The starting design was a 73-residue minibinder against an NADPH-dependent FMN reductase from Lactobacillales, or possibly one domain of that enzyme.

Target: MKTVVISGSNVGTKSRVAADEYIRQAKIYRPDADMELIDLAEKDMVFSDGRNYFEYPGDTAQVLKTIMAADVLVFTMPTFQASYPATVKNLFDLLPVNAFRDKVVGVINTAGSPRHYLMVETQLMPILNYNEGHCRQQVRLY

Starting design: SLSPKQREGVEEYLRPVTKIMRLDYKILLKIAKEEGKDVSKAKRVAARAIKAFNEGDYEEMSRQWQIVMRLLA

Folding the sequences together gives this model.
């Protein structure tokens, strides 16, 4: 069982703080949990140009291969302009159709208000479900 | 219809989430009370979430916490 935790913002600290807290809590329950952290703020990601995901240069292909191999994905992200960050959308554009098939996908939204729950439900969950992920969401206040 | 592996994955994700949700619930409850909102339904639903967690029913726990968050939004 491999979990990949993705801090989905390239600016600010809240997404990374949420990712680190999730990993800390998960390790309390299972100290030997197989977990990997990807912080998109530390990656040089390109925009999608329609090639196969394994053909991208550098960090892009490495990130995408890691995601494709995971059993559990946990995204942490803020709300930007009433939506999820462009860095997260680009990640979805880079992945193949049905990329989340047979995966569990968790979403932790680092919000200033619980009203952001509708952003995840209305904007993000349709994309995750389109890609056949078994999705769960939480809004976390910061 | 989750496979046994997928069910294990859901529980691996949801188990640590309960700590996060309980902390956020305490903050939201305080804010709602200060705003003069009636919090009685949210407290009853939170009690169901805690019961479900103690029984190991993490899917039910997650469902109840999502209701709490919507009530306190």
């Amino acid at each position: 069982m491999k979990t990949v935790v993705i801090s989905g913002s390239n600016v600010g600290t809240k997404s990374r703080v949420a990712a680190d807290e999730y990993i800390r809590q998960a390790k309390i329950y299972r100290p030997d949990a197989d977990m990997e952290l990807i912080d998109l703020a530390e990656k040089d990601m390109v925009f999608s140009d329609g090639r196969n995901y394994f053909e991208y240069p550098g960090d892009t292909a490495q990130v995408l291969k890691t995601i494709m191999a995971a059993d559990v994905l946990v995204f942490t992200m803020p709300t930007f302009q009433a939506s999820y960050p462009a860095t997260v959308k680009n990640l979805f554009d880079l992945l193949p159709v049905n990329a989340f098939r047979d995966k569990v996908v968790g979403v932790i939204n680092t919000a200033g208000s619980p009203r952001h729950y509708l952003m995840v439900e209305t904007q993000l969950m349709p994309i995750l479900n389109y890609n056949e992920g078994h999705c769960r969401q939480q809004v976390r206040l910061y | 219809s989750l496979s046994p592996k997928q069910r294990e994955g859901v529980e691996e994700y949801l188990r640590p989430v309960t700590k996060i949700m309980r902390l956020d619930y305490k903050i939201l409850l305080k804010i709602a009370k200060e705003e003069g909102k009636d919090v009685s339904k949210a407290k009853r639903v939170a009690a169901r979430a805690i019961k479900a967690f103690n029984e190991g029913d993490y899917e039910e726990m997650s469902r109840q916490w999502q209701i709490v968050m919507r009530l306190l939004a």

The binder's first helix lay across the target's strands and an adjoining helix. Binder Tyr13 sat among target Tyr22, Val74, Gly106 and Arg136, with binder Pro16 and Val17 also against that tyrosine. The third helix reached target Tyr117, Arg136 and Gln137. All structures, and all verdicts on whether binding rose, fell or held, came from computation rather than measurement. Each design was made from, and compared with, the best one so far, called the working design.

## Design 1: Positions 18 and 72

Thr18Arg and Leu72Ala changed residues in the first and third helices that had no steady contact with the target. Predicted affinity was lower. Neither replacement engaged the target, and contacts elsewhere shifted both ways, leaving the decline without a clear explanation.

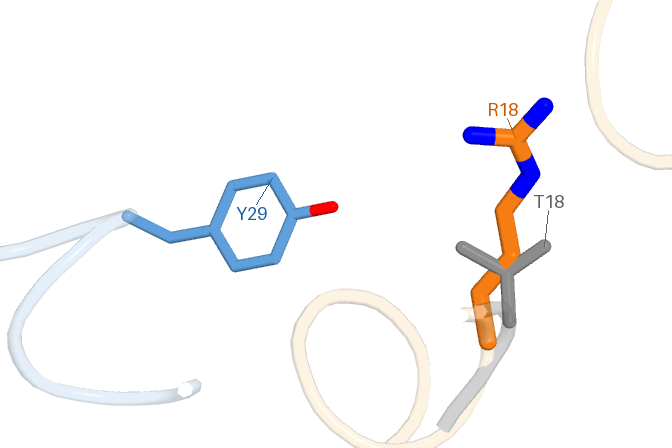
Thr18Arg near target Tyr29, with the old side chain gray, the new one orange and target residues blue. Each close-up shows one of several predicted models, with close polar atoms joined by dashes; some don't hold up in repeat predictions, and the text doesn't count them.

## Design 2: Position 9

Gly9Asp added a charged side chain where the first helix grazed target Met1, Val72 and Val104. The result was a far lower predicted affinity, with no reliable binding pose. Aspartate probably had neither room nor a polar partner against this nonpolar patch.

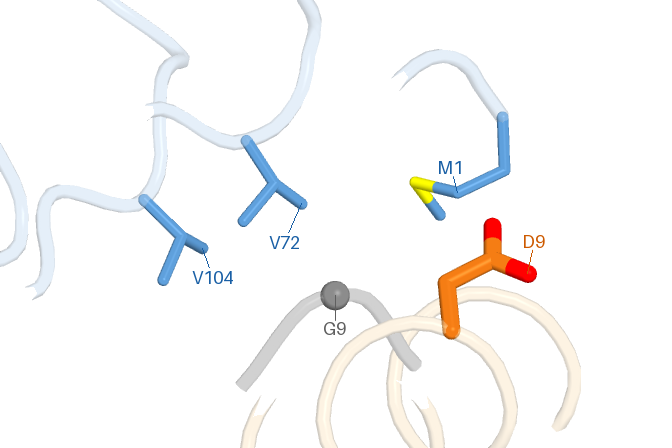
Gly9Asp, laid onto the earlier pose, with target Met1, Val72 and Val104.

## Design 3: Positions 2 and 13

Leu2Phe changed a loop residue resting on target His134, and Tyr13Phe removed the hydroxyl from the ring among target Tyr22, Val74, Gly106 and Arg136. Predicted affinity stayed about the same, and neither change was kept. Phe2 added target Arg136 to its contacts, while Phe13 traded that arginine for Ile108. The hydroxyl appeared dispensable.

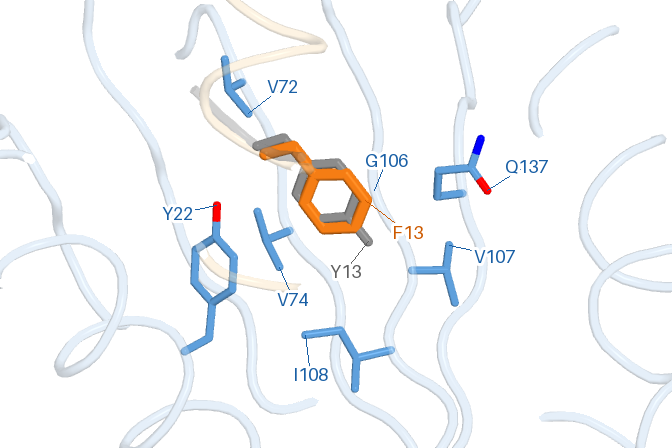
Tyr13Phe with target Tyr22, Val74, Gly106 and Ile108.

## Design 4: Positions 13 and 62

Tyr13Phe, at the same site, was paired with Ser62His, where a third-helix serine only brushed target Gln138. Predicted affinity was higher, and this became the working design. Phe13 kept the tyrosine's partners and added target Ile108, while His62 hydrogen-bonded to the backbone of target Gln137. Design 3 suggested that the histidine's longer reach mattered, although neither change was tested alone.

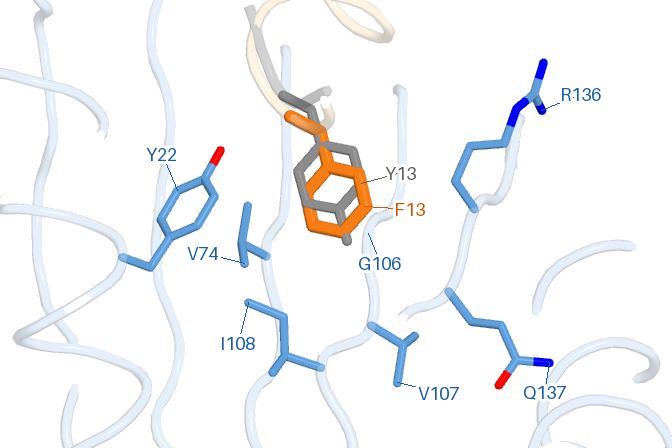
Tyr13Phe with target Tyr22, Val74, Gly106, Ile108 and Arg136.

## Design 5: Position 28

Leu28Met altered a first-helix residue lying against target Pro114 and Leu141. It made little difference to predicted affinity, so leucine stayed. Methionine touched the same pair, suggesting that either nonpolar side chain could cover this patch.

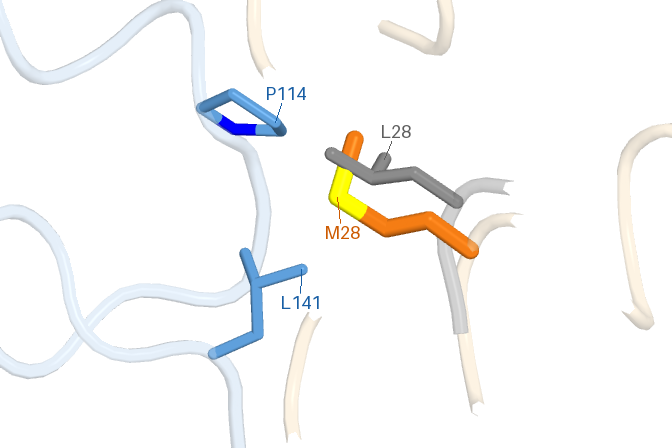
Leu28Met with target Pro114 and Leu141.

## Design 6: Positions 12 and 13

Glu12Met removed a salt bridge to target Arg30 from a residue whose backbone also hydrogen-bonded to target Tyr22. Phe13Asp replaced the ring in the neighboring pocket. Predicted affinity was far lower, and no dependable pose emerged. Burying a carboxylate among largely nonpolar residues was probably costly, though the lost salt bridge may also have counted.

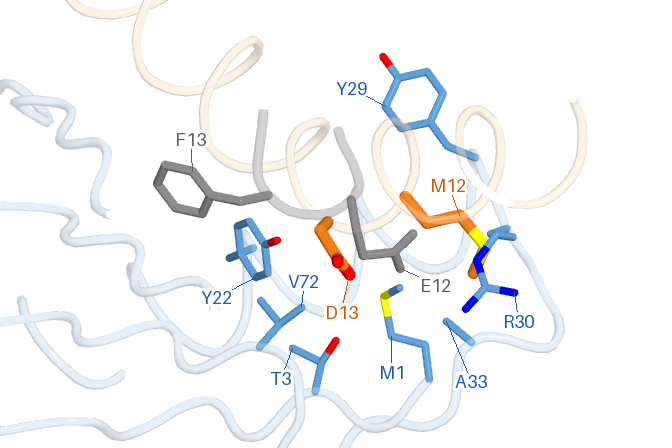
Phe13Asp and Glu12Met, laid onto the earlier pose, with target Tyr22, Arg30 and Val72.

## Design 7: Positions 13 and 66

Phe13Val shrank the pocket residue, and Gln66Asp replaced a third-helix glutamine that hydrogen-bonded to target Gln138. Together they gave a much lower predicted affinity. Val13 only skimmed the pocket's lining, while Asp66 formed a salt bridge with target Arg140. The likely lesson was that nonpolar character at 13 was insufficient without bulk, although the two effects were not separated.

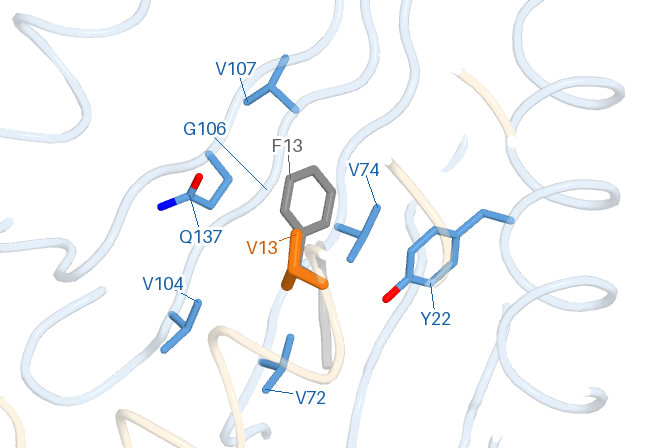
Phe13Val with target Tyr22, Val72, Val74, Val104 and Gly106.

## Design 8: Positions 13 and 24

Phe13Asn put an amide in place of the pocket's ring. Asp24Lys reversed the charge of a first-helix residue that salt-bridged to target Arg140 and hydrogen-bonded to the backbone of target Leu141. Predicted affinity dropped far lower, and the binder could not be placed with confidence. Either change could have been responsible: asparagine was small and polar for the pocket, and lysine would have faced another positive charge.

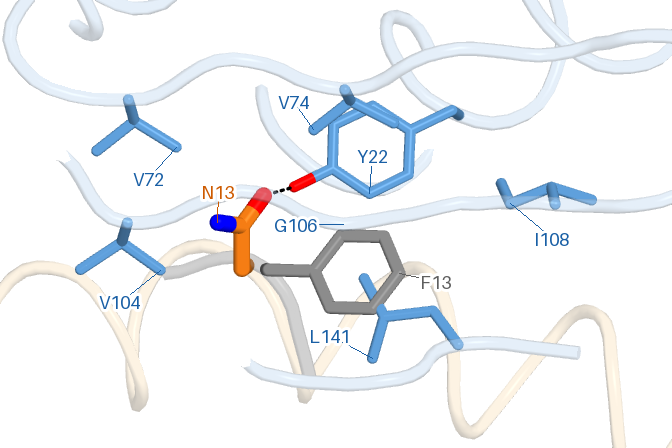
Phe13Asn with target Tyr22, Val74, Gly106 and Ile108.

## Design 9: Positions 17 and 24

Val17Tyr enlarged a first-helix residue touching target Tyr22 and Gln138, while Asp24Tyr replaced the aspartate beside target Arg140 and Leu141. This design had a far lower predicted affinity. Tyr17 met target Val139 instead of the valine's partners. Tyr24 lay against target Arg140 and hydrogen-bonded to target Tyr142, but lacked the aspartate's polar links. The two large rings may have disturbed the helix's seating.

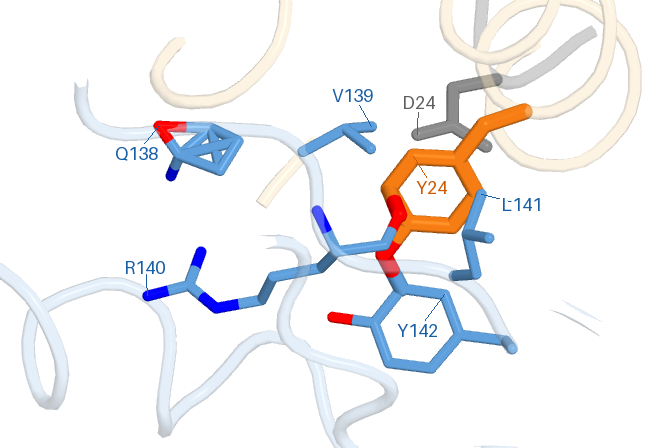
Asp24Tyr with target Arg140, Leu141 and Tyr142.

## Design 10: Position 59

Glu59Lys reversed a third-helix charge that had formed a salt bridge with target Arg136. Lower predicted affinity followed. The lysine sat close to that arginine, so attraction had probably given way to repulsion.

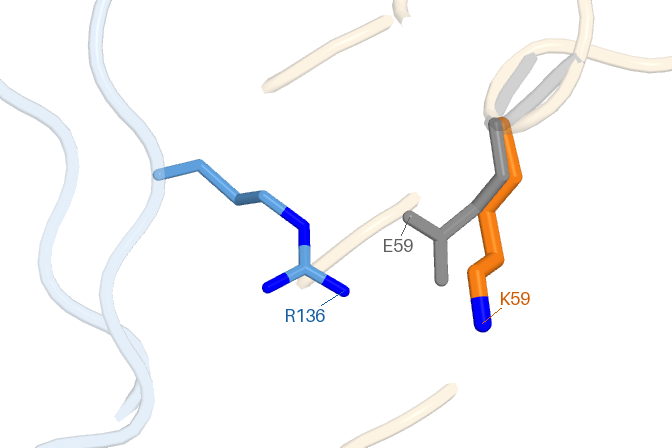
Glu59Lys with target Arg136.

## Design 11: Position 21

Met21Gln exchanged a first-helix methionine resting on target Gln138 for a polar residue of similar length. Predicted affinity came out higher, and the change joined the working design. Gln21 preserved the packing and added a hydrogen bond to Gln138, plausibly a better match for that amide. The gain came even though binder Asp24 lost its salt bridge to target Arg140.

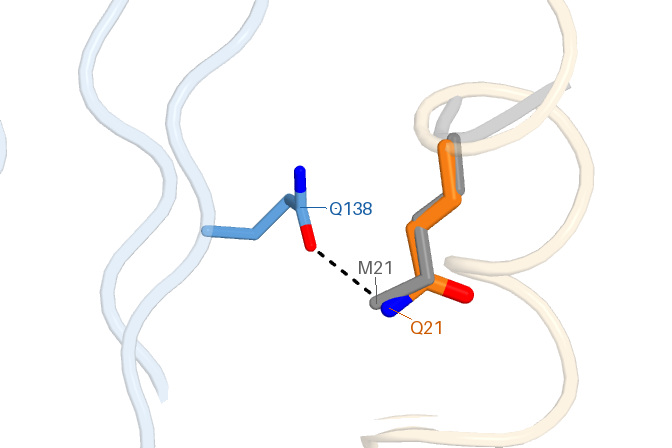
Met21Gln with target Gln138.

## Design 12: Positions 21 and 59

Gln21Ser shortened the partner of target Gln138, and Glu59Leu removed the charge paired with target Arg136. The pair left predicted affinity lower. Ser21 retained a hydrogen bond but not the packing, and Leu59 scarcely reached the arginine. Both losses may have contributed, the latter in keeping with design 10.

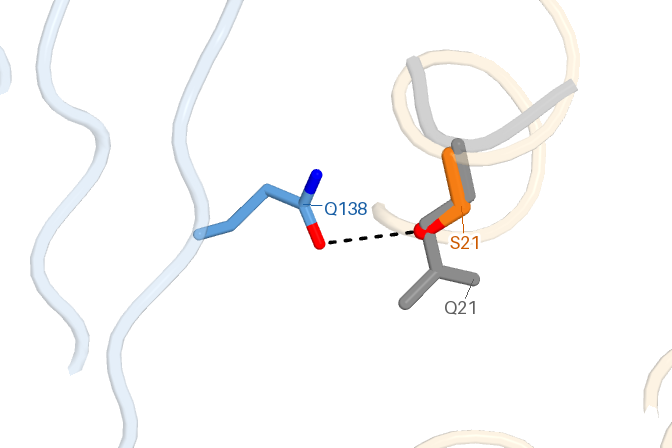
Gln21Ser with target Gln138.

## Design 13: Positions 12 and 21

Glu12Lys reversed the charge paired with target Arg30, while Gln21Ile replaced the amide bonded to target Gln138. Predicted affinity ended up much lower. Lys12 kept its backbone hydrogen bond to target Tyr22 and touched target Met1, but the salt bridge was gone. Ile21 met Gln138 without hydrogen bonding. Losing two polar links probably explained the fall, in unknown shares.

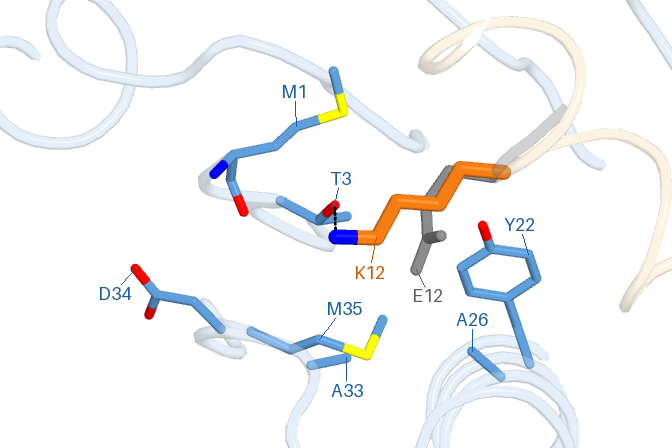
Glu12Lys with target Met1, Tyr22 and Ala26.

## Design 14: Position 16

Pro16Ile replaced a first-helix proline nestled against target Tyr22, Gln25 and Ala26. This single change made predicted affinity far lower. Ile16 lost Gln25, and binder Glu12 lost its backbone hydrogen bond to Tyr22. Proline has no backbone NH, so it may have left the carbonyl of Glu12, one turn earlier, free to bond with the target. Its compact ring probably fitted better too.

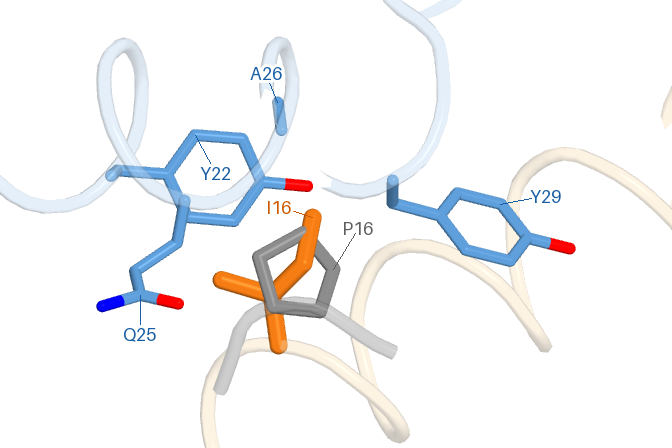
Pro16Ile with target Tyr22, Gln25, Ala26 and Tyr29.

## Design 15: Position 4

Pro4Phe changed a proline near the start of the first helix that had no lasting target contact. Predicted affinity was essentially unchanged, and proline was retained. Phenylalanine found no partner either, presumably because this position lay outside the interface.

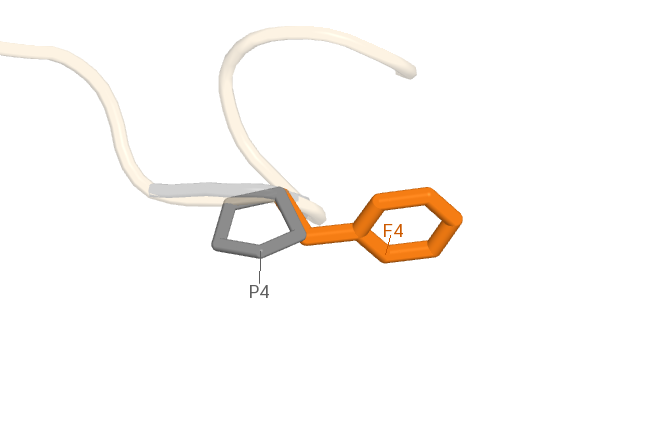
Pro4Phe, with no target residue close enough to be drawn.

## Design 16: Positions 13 and 28

Phe13Ala cut the pocket's ring back to a methyl group, and Leu28Glu placed a charge where leucine met target Pro114 and Leu141. The combination was far lower in predicted affinity. Ala13 made only a backbone hydrogen bond to target Tyr22, and Glu28 kept Pro114 but lost Leu141. An emptied pocket was the likelier cause, given the other replacements at 13, though glutamate may have added to it.

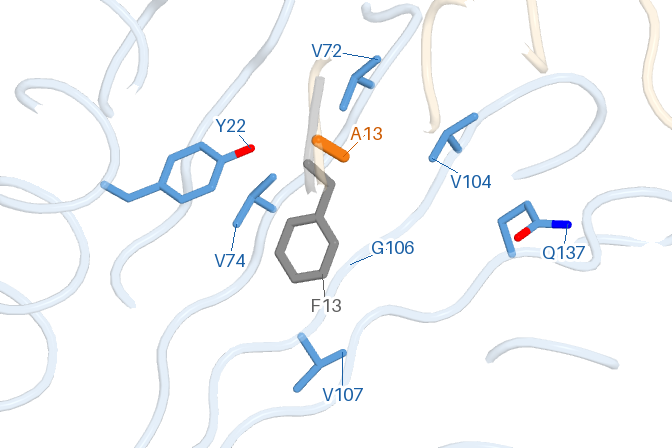
Phe13Ala with target Tyr22, Val74 and Gly106.

## Design 17: Positions 10 and 17

Val10Ile enlarged a first-helix residue touching target Val104 and Arg136, and Val17Phe put a ring where valine met target Tyr22. Predicted affinity was again much lower. Ile10 kept the same partners. Phe17 added target Ile108 and Gln138, but binder Ile20 lost both. Together with design 9, this suggested that an aromatic ring at 17 crowded the interface, although neither design isolated it.

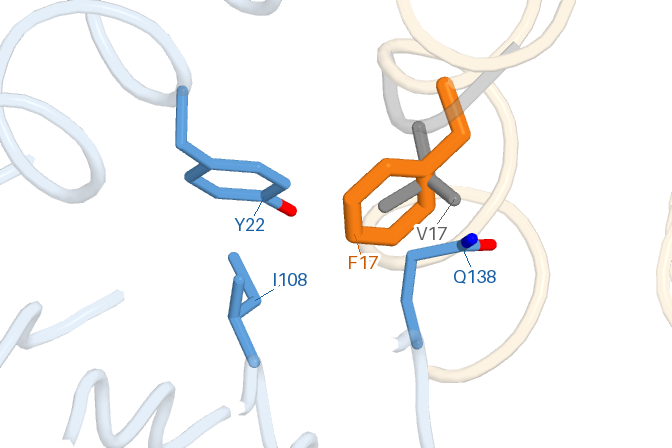
Val17Phe with target Tyr22, Ile108 and Gln138.

## Design 18: Positions 8 and 66

Glu8Leu changed a first-helix residue leaning on target Met1, and Gln66Asn shortened one that now rested on target Tyr117. Predicted affinity held about level, and the working design stood. Leu8 only grazed Met1 and Asn66 had no steady partner, so the original contacts probably contributed little.

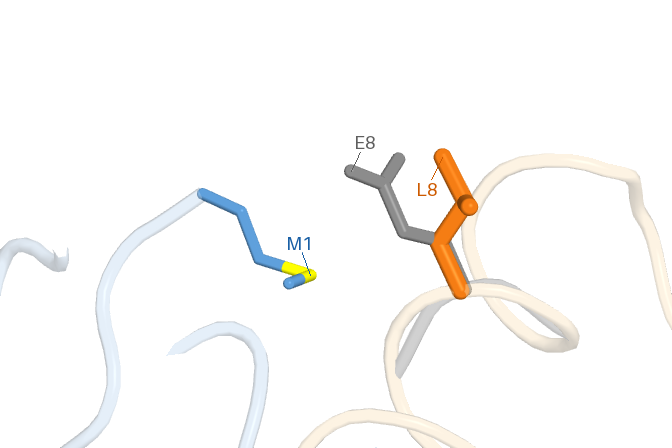
Glu8Leu with target Met1.

## Design 19: Positions 17 and 20

Val17Ile added one carbon to the residue against target Tyr22. Ile20Met replaced a branched first-helix side chain touching target Ile108, Gln138 and Arg140. Predicted affinity was higher, and both changes were kept. Ile17 touched Tyr22 and Gln138, while Met20 spanned target Glu21, Tyr22, Ile108 and Arg140. Binder Asp24 also regained its salt bridge. A modest enlargement beside a flexible side chain may have filled the space without crowding, though neither could be credited alone.

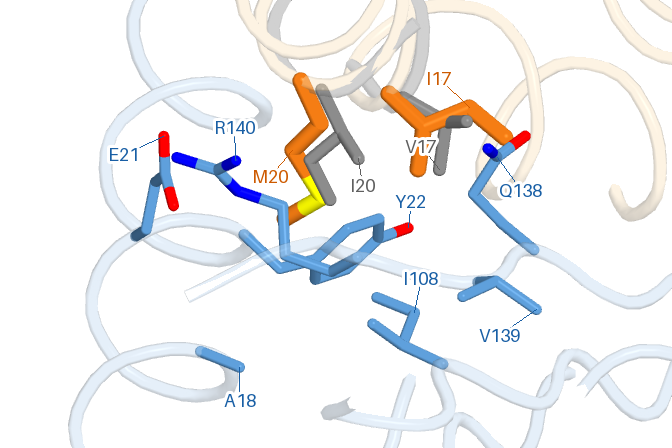
Ile20Met and Val17Ile with target Glu21, Tyr22, Ile108, Gln138 and Arg140.

## The final design

Design 19 was the best overall, carrying Tyr13Phe, Val17Ile, Ile20Met, Met21Gln and Ser62His. Its predicted affinity was far higher than the starting design's, and its interface was modelled with confidence.

Final design: SLSPKQREGVEEFLRPITKMQRLDYKILLKIAKEEGKDVSKAKRVAARAIKAFNEGDYEEMHRQWQIVMRLLA

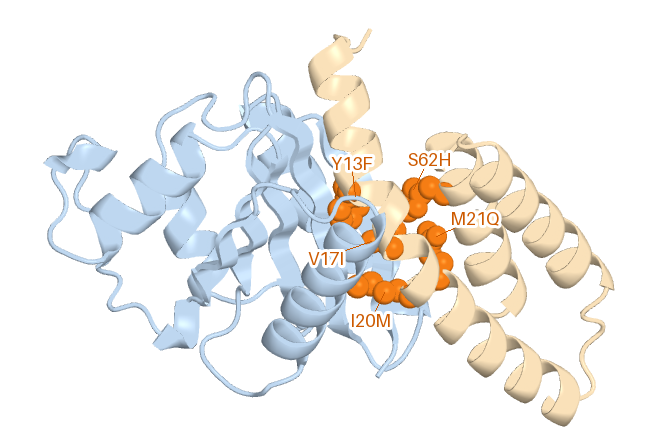
The whole final complex, with the target pale blue, the binder pale orange and the side chains that differ from the start as orange spheres.

## What the target wanted

The predictions favored a closely fitted, largely nonpolar face on the binder's first helix: glycine at 9, an aromatic ring at 13 against target Tyr22, Val74 and Gly106, and proline at 16. Isoleucine at 17 with methionine at 20 extended that face, and either leucine or methionine served at 28.

Around it, the predictions favored matched polar partners: glutamine at 21 for target Gln138, glutamate at 59 for target Arg136 and, on evidence from paired changes, histidine at 62 for the backbone of target Gln137. Acidic residues at 12 and 24, facing target Arg30 and Arg140, also seemed worth keeping. Binder positions 2, 4, 8 and 66 tolerated some variation.

The predictions argued against aspartate at 9, isoleucine at 16 and lysine at 59. Less directly, since each came with a second change, they disfavored small side chains at 13, whether polar or nonpolar, aromatic rings at 17 and positive charges at 12 or 24.